Side-chain replacements in a minibinder against chorismate mutase

The target is chorismate mutase from Spirochaetaceae.

Target sequence: MVTAVRGATTVEFDTESDTIDRVLELVDNLFESNKLEEFNIISIIFSVTDDLVAINPAAALRAKGGYGDYPLFCTQEPKSIGALKQAIRVLITWNGDGTKGIPCYLHNAKVLRPDLV

Starting binder sequence: SLDGEIEALIARPNPVESWPKLQQLADALAAAGEKKDADHVERKLRQYKVRVKKEAEARGEPPPPQ

Predicted structure:
């Protein structure tokens, strides 16, 4: 059964090292919370705000993540007034067992889902 | 197998004891030129730390040291 989950984080400094660390943290948490296995992954899609240019989040995950070889994609987050700055969002889609996905919002991205404690 | 070695280290009762052994395994693989296997072990270590931290939080306990 196709299942999907969202998550988000923020980056403190627009550098490769901080972006890599924050992307790995976000994806690691989503994989662990949902007990994801690489062979079940259909796709991982990132969006990034236009104030982060040091490294593409999908490239960071592929280069250092150890998550194997499946479709990764990254797009620009739409601009909007008052939107969270220096943010990375992710959508993970997988072939699951029907269990609802557990989302993950880290650092300043917690403001996007204040209902999650 | 590599995953078998990882699971044996994770199965130990003290997670803080397992972290340096997993890092040693990843370091040895990297030194041998096995970058993909080293990255795989490091990912498993990061995910194991996430699990241990979440379990401690669920019990109302402080997370173990890094």
């Amino acid at each position: 059964m196709v299942t999907a989950v969202r998550g988000a984080t923020t980056v403190e400094f627009d550098t490769e090292s901080d972006t890599i660390d924050r992307v790995l943290e976000l994806v690691d948490n989503l994989f662990e919370s949902n007990k994801l296995e690489e062979f079940n992954i259909i796709s991982i899609i990132f969006s990034v705000t236009d104030d982060l240019v040091a490294i593409n989040p999908a490239a960071a995950l592929r280069a250092k993540g150890g998550y194997g070889d499946y479709p990764l994609f990254c797009t620009q987050e739409p601009k909007s007034i008052g939107a969270l700055k220096q943010a990375i969002r992710v959508l993970i889609t997988w072939n699951g067992d029907g269990t609802k996905g557990i989302p993950c919002y880290l650092h300043n991205a917690k403001v996007l889902r204040p209902d999650l404690v | 197998s590599l995953d078998g070695e990882i699971e044996a280290l994770i199965a130990r009762p003290n997670p803080v004891e397992s972290w340096p052994k997993l890092q040693q395994l990843a370091d040895a693989l990297a030194a041998a030129g096995e970058k993909k296997d080293a990255d795989h072990v490091e990912r498993k270590l990061r995910q194991y730390k996430v699990r241990v931290k979440k379990e401690a939080e669920a019990r109302g306990e402080p997370p173990p040291p890094q």

All structures and binding effects described here are computed predictions, not experimental findings.

1. The complex formed by the target and the binder bearing R46W is likely far looser than with the starting design, which remains the running best. Binder R46 lies against target L24 and D28, forming a salt bridge with D28 and a hydrogen bond to the backbone of target G65. With tryptophan, the binder cannot be placed reliably on the target. The bulky, neutral ring probably cannot stand in for arginine's charged tip.

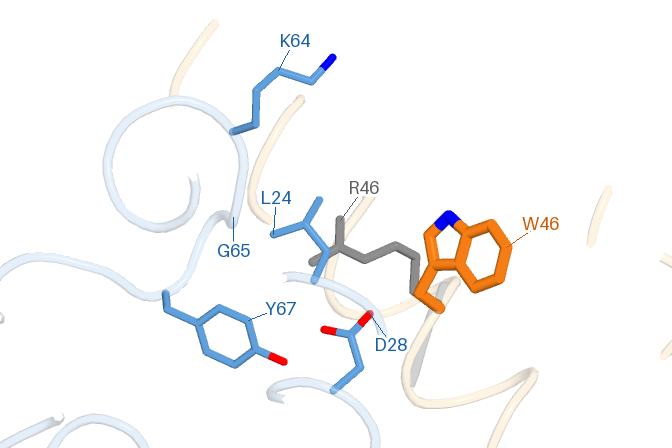
R46W, overlaid on the earlier pose near target L24, D28 and G65, with the old side chain gray, the new one orange and target residues blue. Throughout, dashed lines are the polar contacts of just the one model drawn; a bond that most other predictions lack is treated as absent in the text.

2. Following Q47G, this binder is predicted to bind about as tightly as the running best, which is kept. Binder Q47 rests on target D28 and hydrogen-bonds to target Y67, whereas glycine only grazes target E32. Binder K35 also loses its hydrogen bond to the backbone of target A63, and binder R51 is no longer near the like charge of target K35. Either glutamine contributes little, or these changes offset one another.

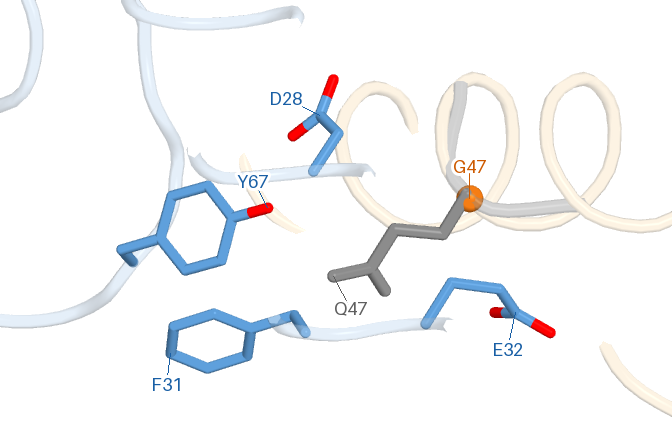
Q47G beside target D28, F31, E32 and Y67.

3. If the binder undergoes R43E, its complex with the target is expected to form less readily, and the replacement is dropped. Binder R43 contacts target G66 and Y67, hydrogen-bonds to the G66 backbone and forms a salt bridge with target E38. Glutamate stays on this loop and finds hydrogen bonds to the Y67 backbone and target Y70, but loses the bridge as neighboring contacts shift. A negative charge may be poorly suited to this acidic surface.

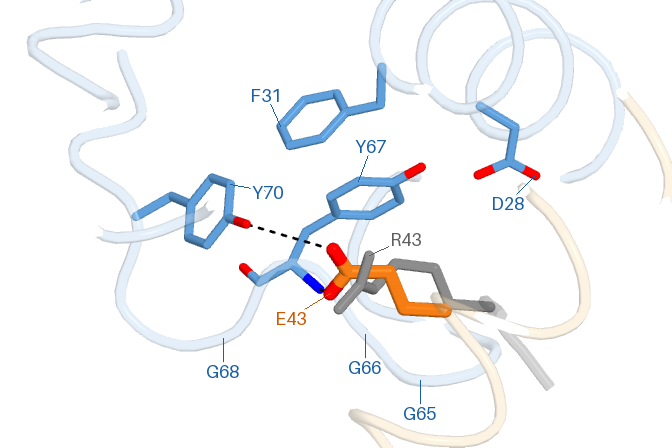
R43E with target G66, Y67 and Y70.

4. The R46N/K54N variant should bind less tightly than the running best and is set aside. Binder N46 only just reaches target D28 and G65, without arginine's salt bridge or hydrogen bond. Binder N54 brushes target N29 and lacks lysine's hydrogen bond to target S33. Asparagine appears too short to keep the old contacts at either position, although the paired change does not reveal how much each loss matters.

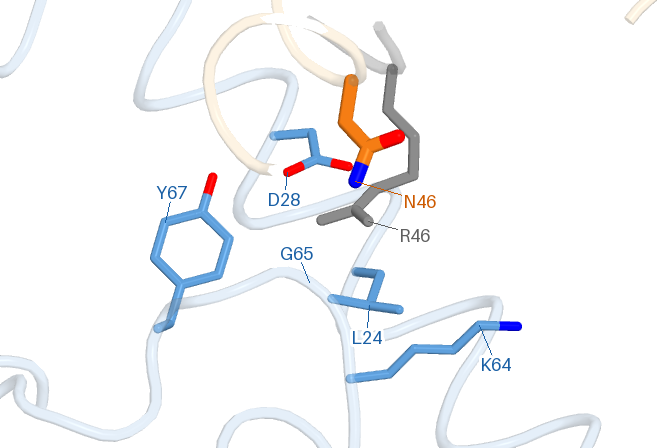
R46N near target L24, D28 and G65.

5. The complex with the binder bearing R46Y is likely much looser than with the running best, so arginine stays. No dependable binding arrangement emerges. Tyrosine can donate a hydrogen bond, but it has no positive charge for target D28, and its rigid ring may be unable to follow arginine's path to the backbone of target G65.

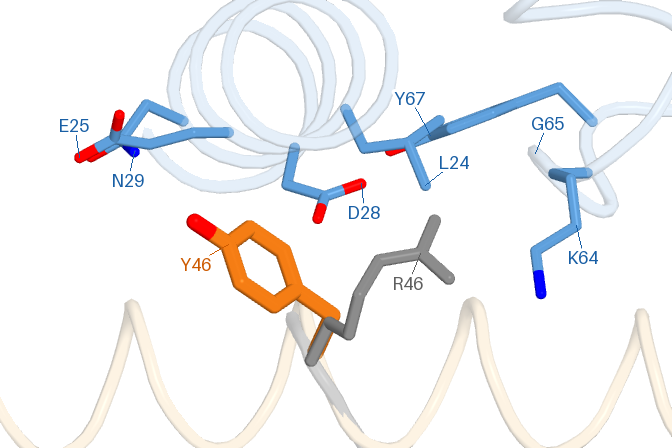
R46Y, overlaid on the earlier pose, with target L24, D28, N29 and G65.

6. Following V50Y, this binder is predicted to bind less tightly, and valine is retained. Binder V50 sits against N29 and E32 on a target helix, while the tyrosine variant has no well-defined placement. A compact side chain lets two helices approach closely, so one plausible explanation is that the large ring crowds this spot.

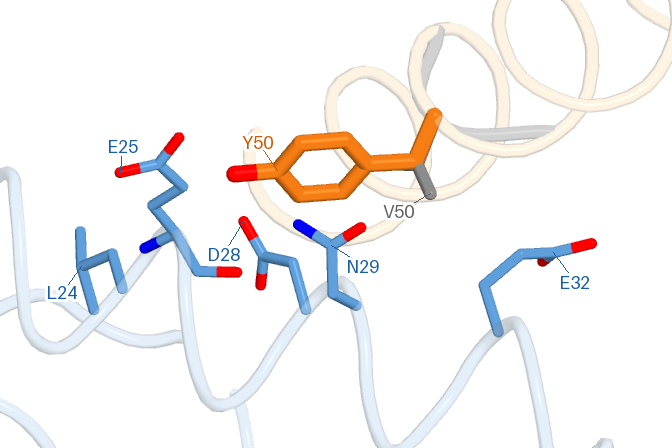
V50Y, overlaid on the earlier pose, beside target D28, N29 and E32.

7. If the binder undergoes R43H/R46Q, its complex is expected to form far less readily, and neither replacement is kept. The pair removes the arginines that form salt bridges with target E38 and D28 and hydrogen bonds to the backbone of target G66 and G65. The binder's position becomes uncertain. Losing positive charge against an acidic surface is a reasonable explanation, but the effect cannot be divided between the replacements.

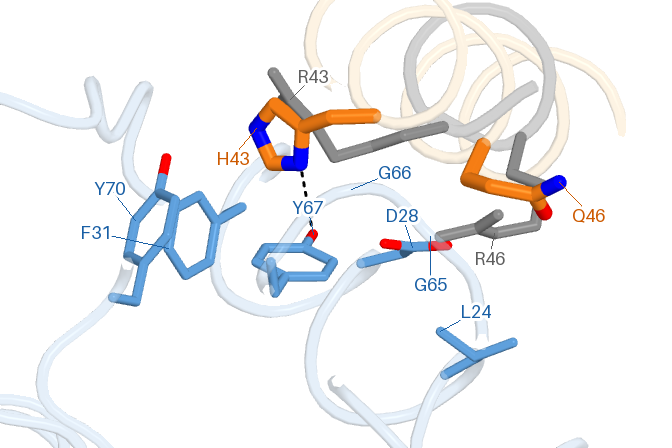
R43H/R46Q with target D28, G65, G66 and Y67.

8. The Q47I variant should bind more tightly than the running best, and it takes over that role. Isoleucine gives up the hydrogen bond to target Y67 but keeps contact with target D28 and adds F31 and E32. Its branched hydrocarbon side chain probably suits the F31 ring and the nonpolar parts of the two acids. Binder K54 also gains a salt bridge with target E32. As with glycine, binder K35 loses its hydrogen bond and binder R51 is no longer near target K35, so those shifts alone are unlikely to explain the gain.

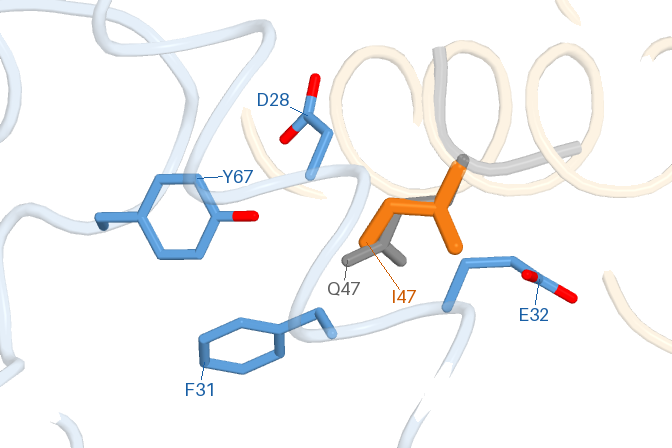
Q47I among target D28, F31, E32 and Y67.

9. The complex with the binder bearing K44R/R46L is likely far looser than with the running best, and the pair is discarded. In the running best, which now carries I47, binder K44 forms a salt bridge with target E37, and binder R46 still engages target L24, D28 and G65. The variant cannot be positioned with confidence. K44R preserves charge while R46L removes it, making leucine the likelier cause, though this trial alone cannot establish that.

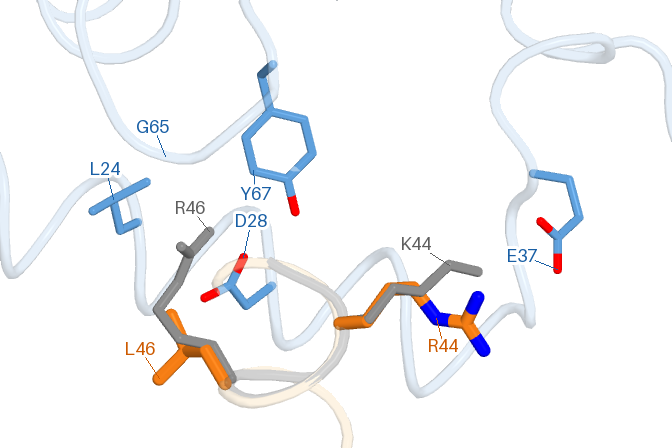
K44R/R46L, overlaid on the earlier pose, near target D28, E37 and G65.

10. Following R46L alone, this binder is predicted to bind far less tightly, leaving the running best unchanged. Again there is no reliable placement, so R46L is enough to cause a large predicted loss without K44R. Leucine might seem a natural partner for target L24, but it can neither pair with the charge of target D28 nor hydrogen-bond to target G65.

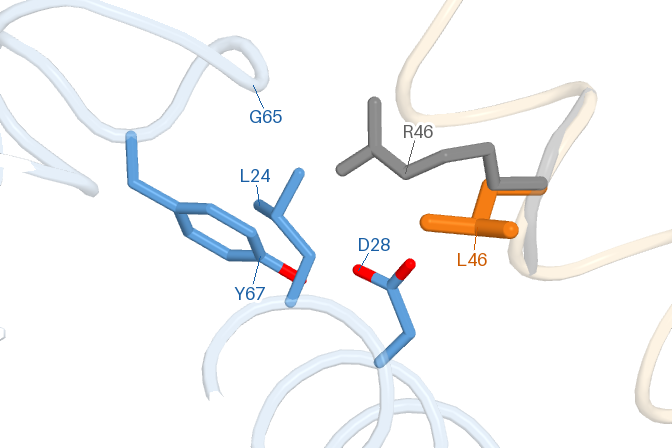
R46L, overlaid on the earlier pose, beside target L24, D28 and G65.

11. If the binder undergoes R46Y, now alongside I47, its complex is expected to form much less readily, and tyrosine is again rejected. As in trial 5, no convincing arrangement takes the place of arginine's contacts with target D28 and G65. The added packing at neighboring binder position 47 apparently cannot make up for them.

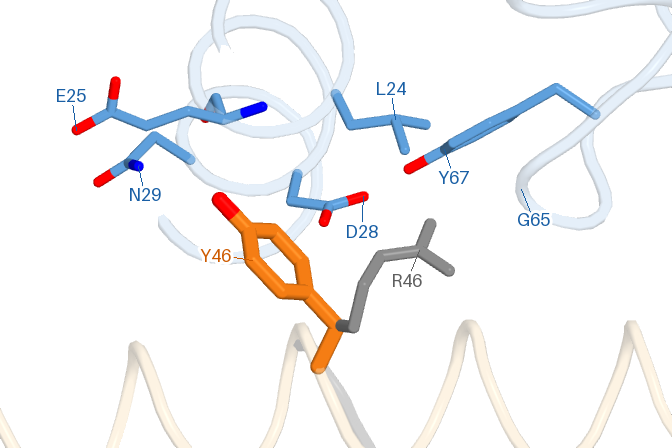
R46Y, overlaid on the earlier pose, near target E25, D28 and G65.

12. The R46H/I47Y variant should bind far less tightly than the running best and is not carried forward. Its position on the target is unresolved. Histidine is shorter than arginine and mostly neutral, so it is probably a poor partner for target D28, while tyrosine may be too large for isoleucine's place beside target F31. Because other replacements of binder R46 are so damaging alone, this pair says little about I47Y.

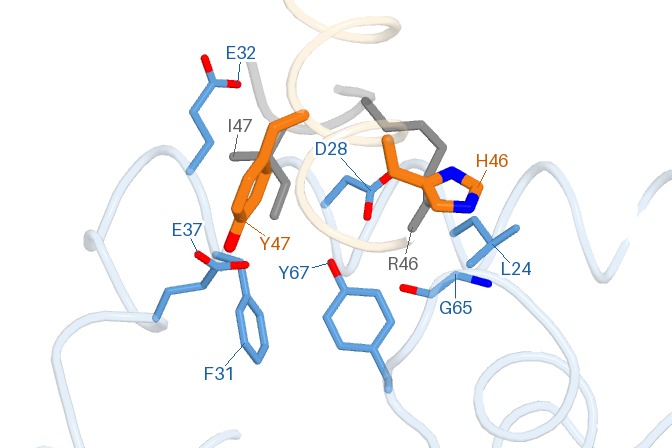
R46H/I47Y with target D28, F31, E32 and G65.

13. The complex with the binder bearing R43Q is likely tighter, and this variant becomes the running best, carrying Q43 and I47. Just before this replacement, binder R43 no longer bridges to target E38; it lies on target G66 and Y67 and hydrogen-bonds to target Y70. Glutamine makes the same contacts, while binder R46 loses touch with target L24. The contacts do not explain the gain, but they suggest that position 43 needs no positive charge.

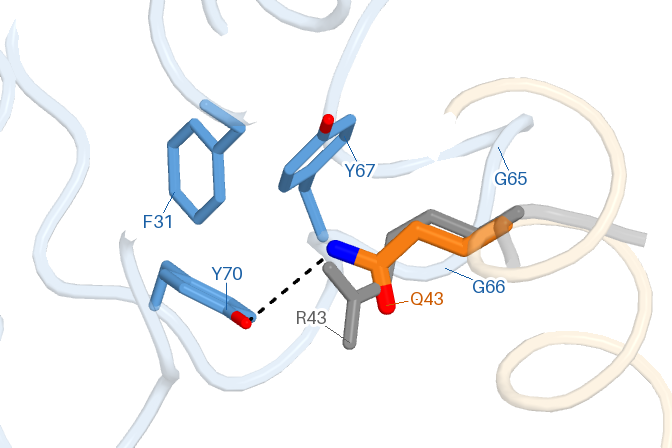
R43Q beside target G66, Y67 and Y70.

14. Following K44F, this binder is predicted to bind less tightly, so lysine stays. Binder K44 forms a salt bridge with E37 in a target loop, whereas phenylalanine finds no lasting contact. The hydrogen bond from binder Q43 to target Y70 and the bridge from binder K54 to target E32 also disappear. A flexible, positive side chain seems better matched to this acidic partner than a nonpolar ring.

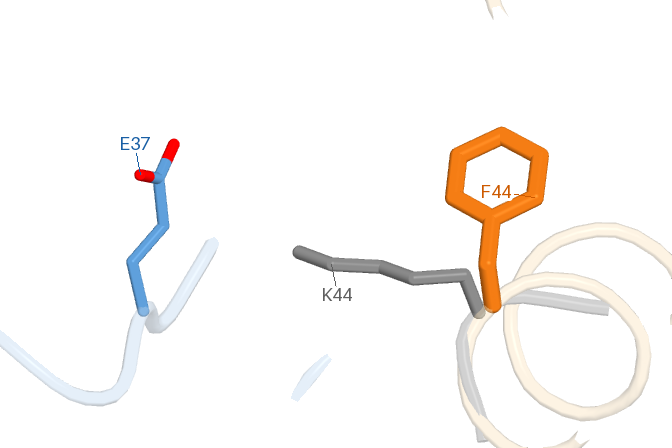
K44F and target E37.

15. If the binder undergoes Q43S, its complex is expected to form less readily, and glutamine is kept. Binder Q43 rests against target G66 and Y67 and hydrogen-bonds to target Y70, but serine only skims target G65 and G66. Both side chains are neutral and polar, so the difference probably lies in having enough length to reach across the loop.

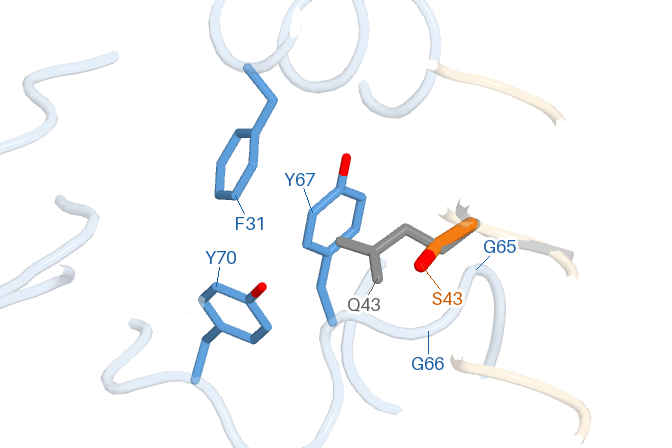
Q43S near target G65, G66, Y67 and Y70.

16. The R46V variant should bind much less tightly than the running best and is dropped. Valine cannot reproduce the salt bridge with target D28 or the hydrogen bond to target G65, and no trustworthy placement is found. Since a small side chain fares poorly here, as large ones do, missing polar contacts are a more consistent explanation than crowding.

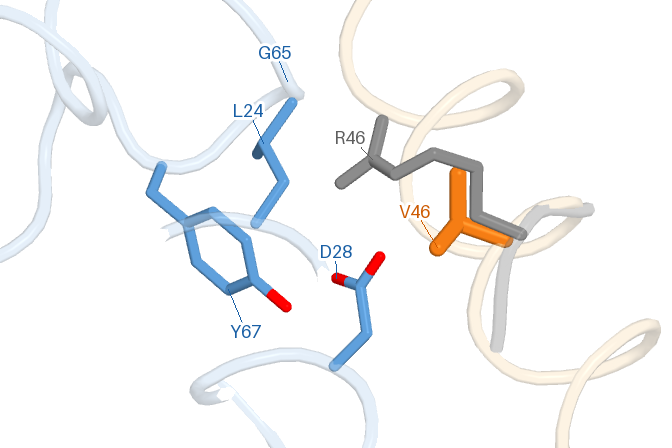
R46V, overlaid on the earlier pose, with target L24, D28 and G65.

17. The complex with the binder bearing K54T is likely about as tight as with the running best, which keeps K54. Lysine forms a salt bridge with target E32 and a hydrogen bond to target S33; threonine makes no persistent contact, and binder Q43 also loses its bond to target Y70. Binder R51, however, picks up a bridge with target E32, while coming near the like charge of target K35. This exchange of partners may cushion the loss.

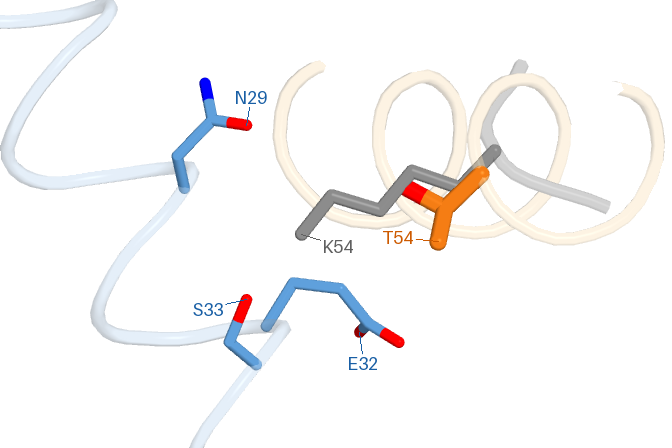
K54T beside target N29, E32 and S33.

18. Following R46W, now with Q43 and I47 present, this binder is predicted to bind far less tightly, and the running best stands. The binder is modelled in a different pose: W46 leaves target D28 and G65, lying against target K110 and V117 and hydrogen-bonding to the backbone of target Y105. These new contacts more likely reflect loss of the original site than a useful alternative.

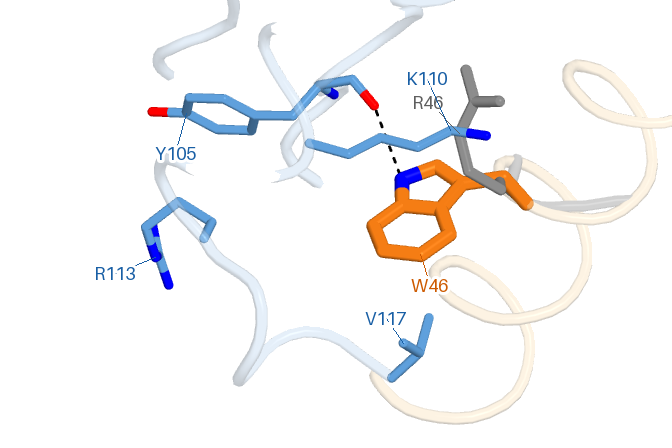
R46W, with the old binder overlaid on the variant's pose, near target Y105, K110, R113 and V117.

19. If the binder undergoes W19F/P20A, its complex is expected to form more readily, and both replacements join the running best. These positions lie in the binder's second helix and have no steady contact with the target before or after, so contacts do not explain the gain. Alanine generally favors a helix more than proline does, and phenylalanine could alter internal packing. An indirect effect on the fold is possible, but neither replacement can be credited alone.

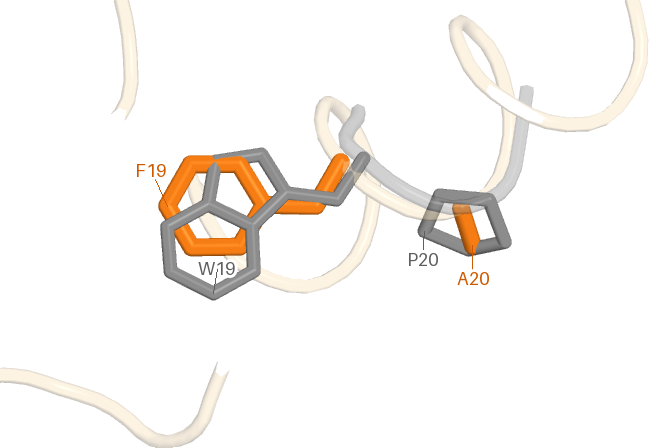
W19F/P20A, with no target residue close enough to be drawn.

The best design overall carries W19F/P20A/R43Q/Q47I. It is predicted to bind far better than the starting design, with a confidently modelled interface.

Final binder sequence: SLDGEIEALIARPNPVESFAKLQQLADALAAAGEKKDADHVEQKLRIYKVRVKKEAEARGEPPPPQ

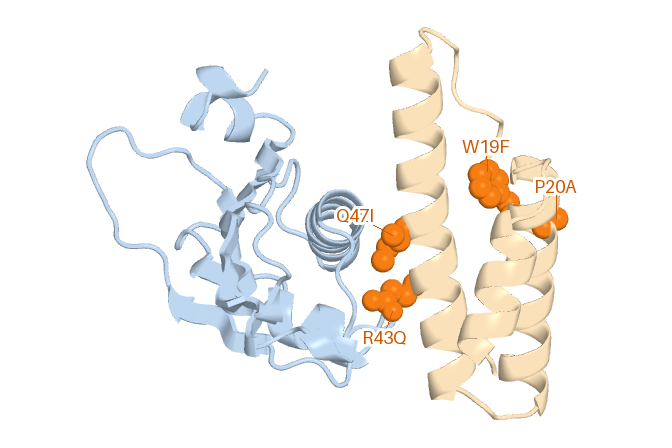
The whole final complex, with the target pale blue, the binder pale orange and the side chains that differ from the start as orange spheres.

The predictions favor a binder that lays its third helix against target D28, F31 and E32 and the target loop from G65 to Y70. The clearest preference is for arginine at binder position 46, which reaches both target D28 and the G65 backbone. Next to it, position 47 favors a branched, nonpolar isoleucine against target F31. Position 43 does best with glutamine, neutral and long enough to reach target Y70, and position 50 favors compact valine over tyrosine. Away from the interface, binder F19 and A20 are favored as a pair.

Around this center, positive side chains meet the target's acids: binder K44 pairs with target E37, binder K54 with target E32, and binder K36 with target D69. K44 appears worth keeping, whereas K54 can give way to threonine, perhaps because binder R51 also reaches E32; K36 and R51 are never varied. The predictions argue against an acidic or very short side chain at binder position 43, an aromatic ring at 44 or 50 and, above all, replacing R46.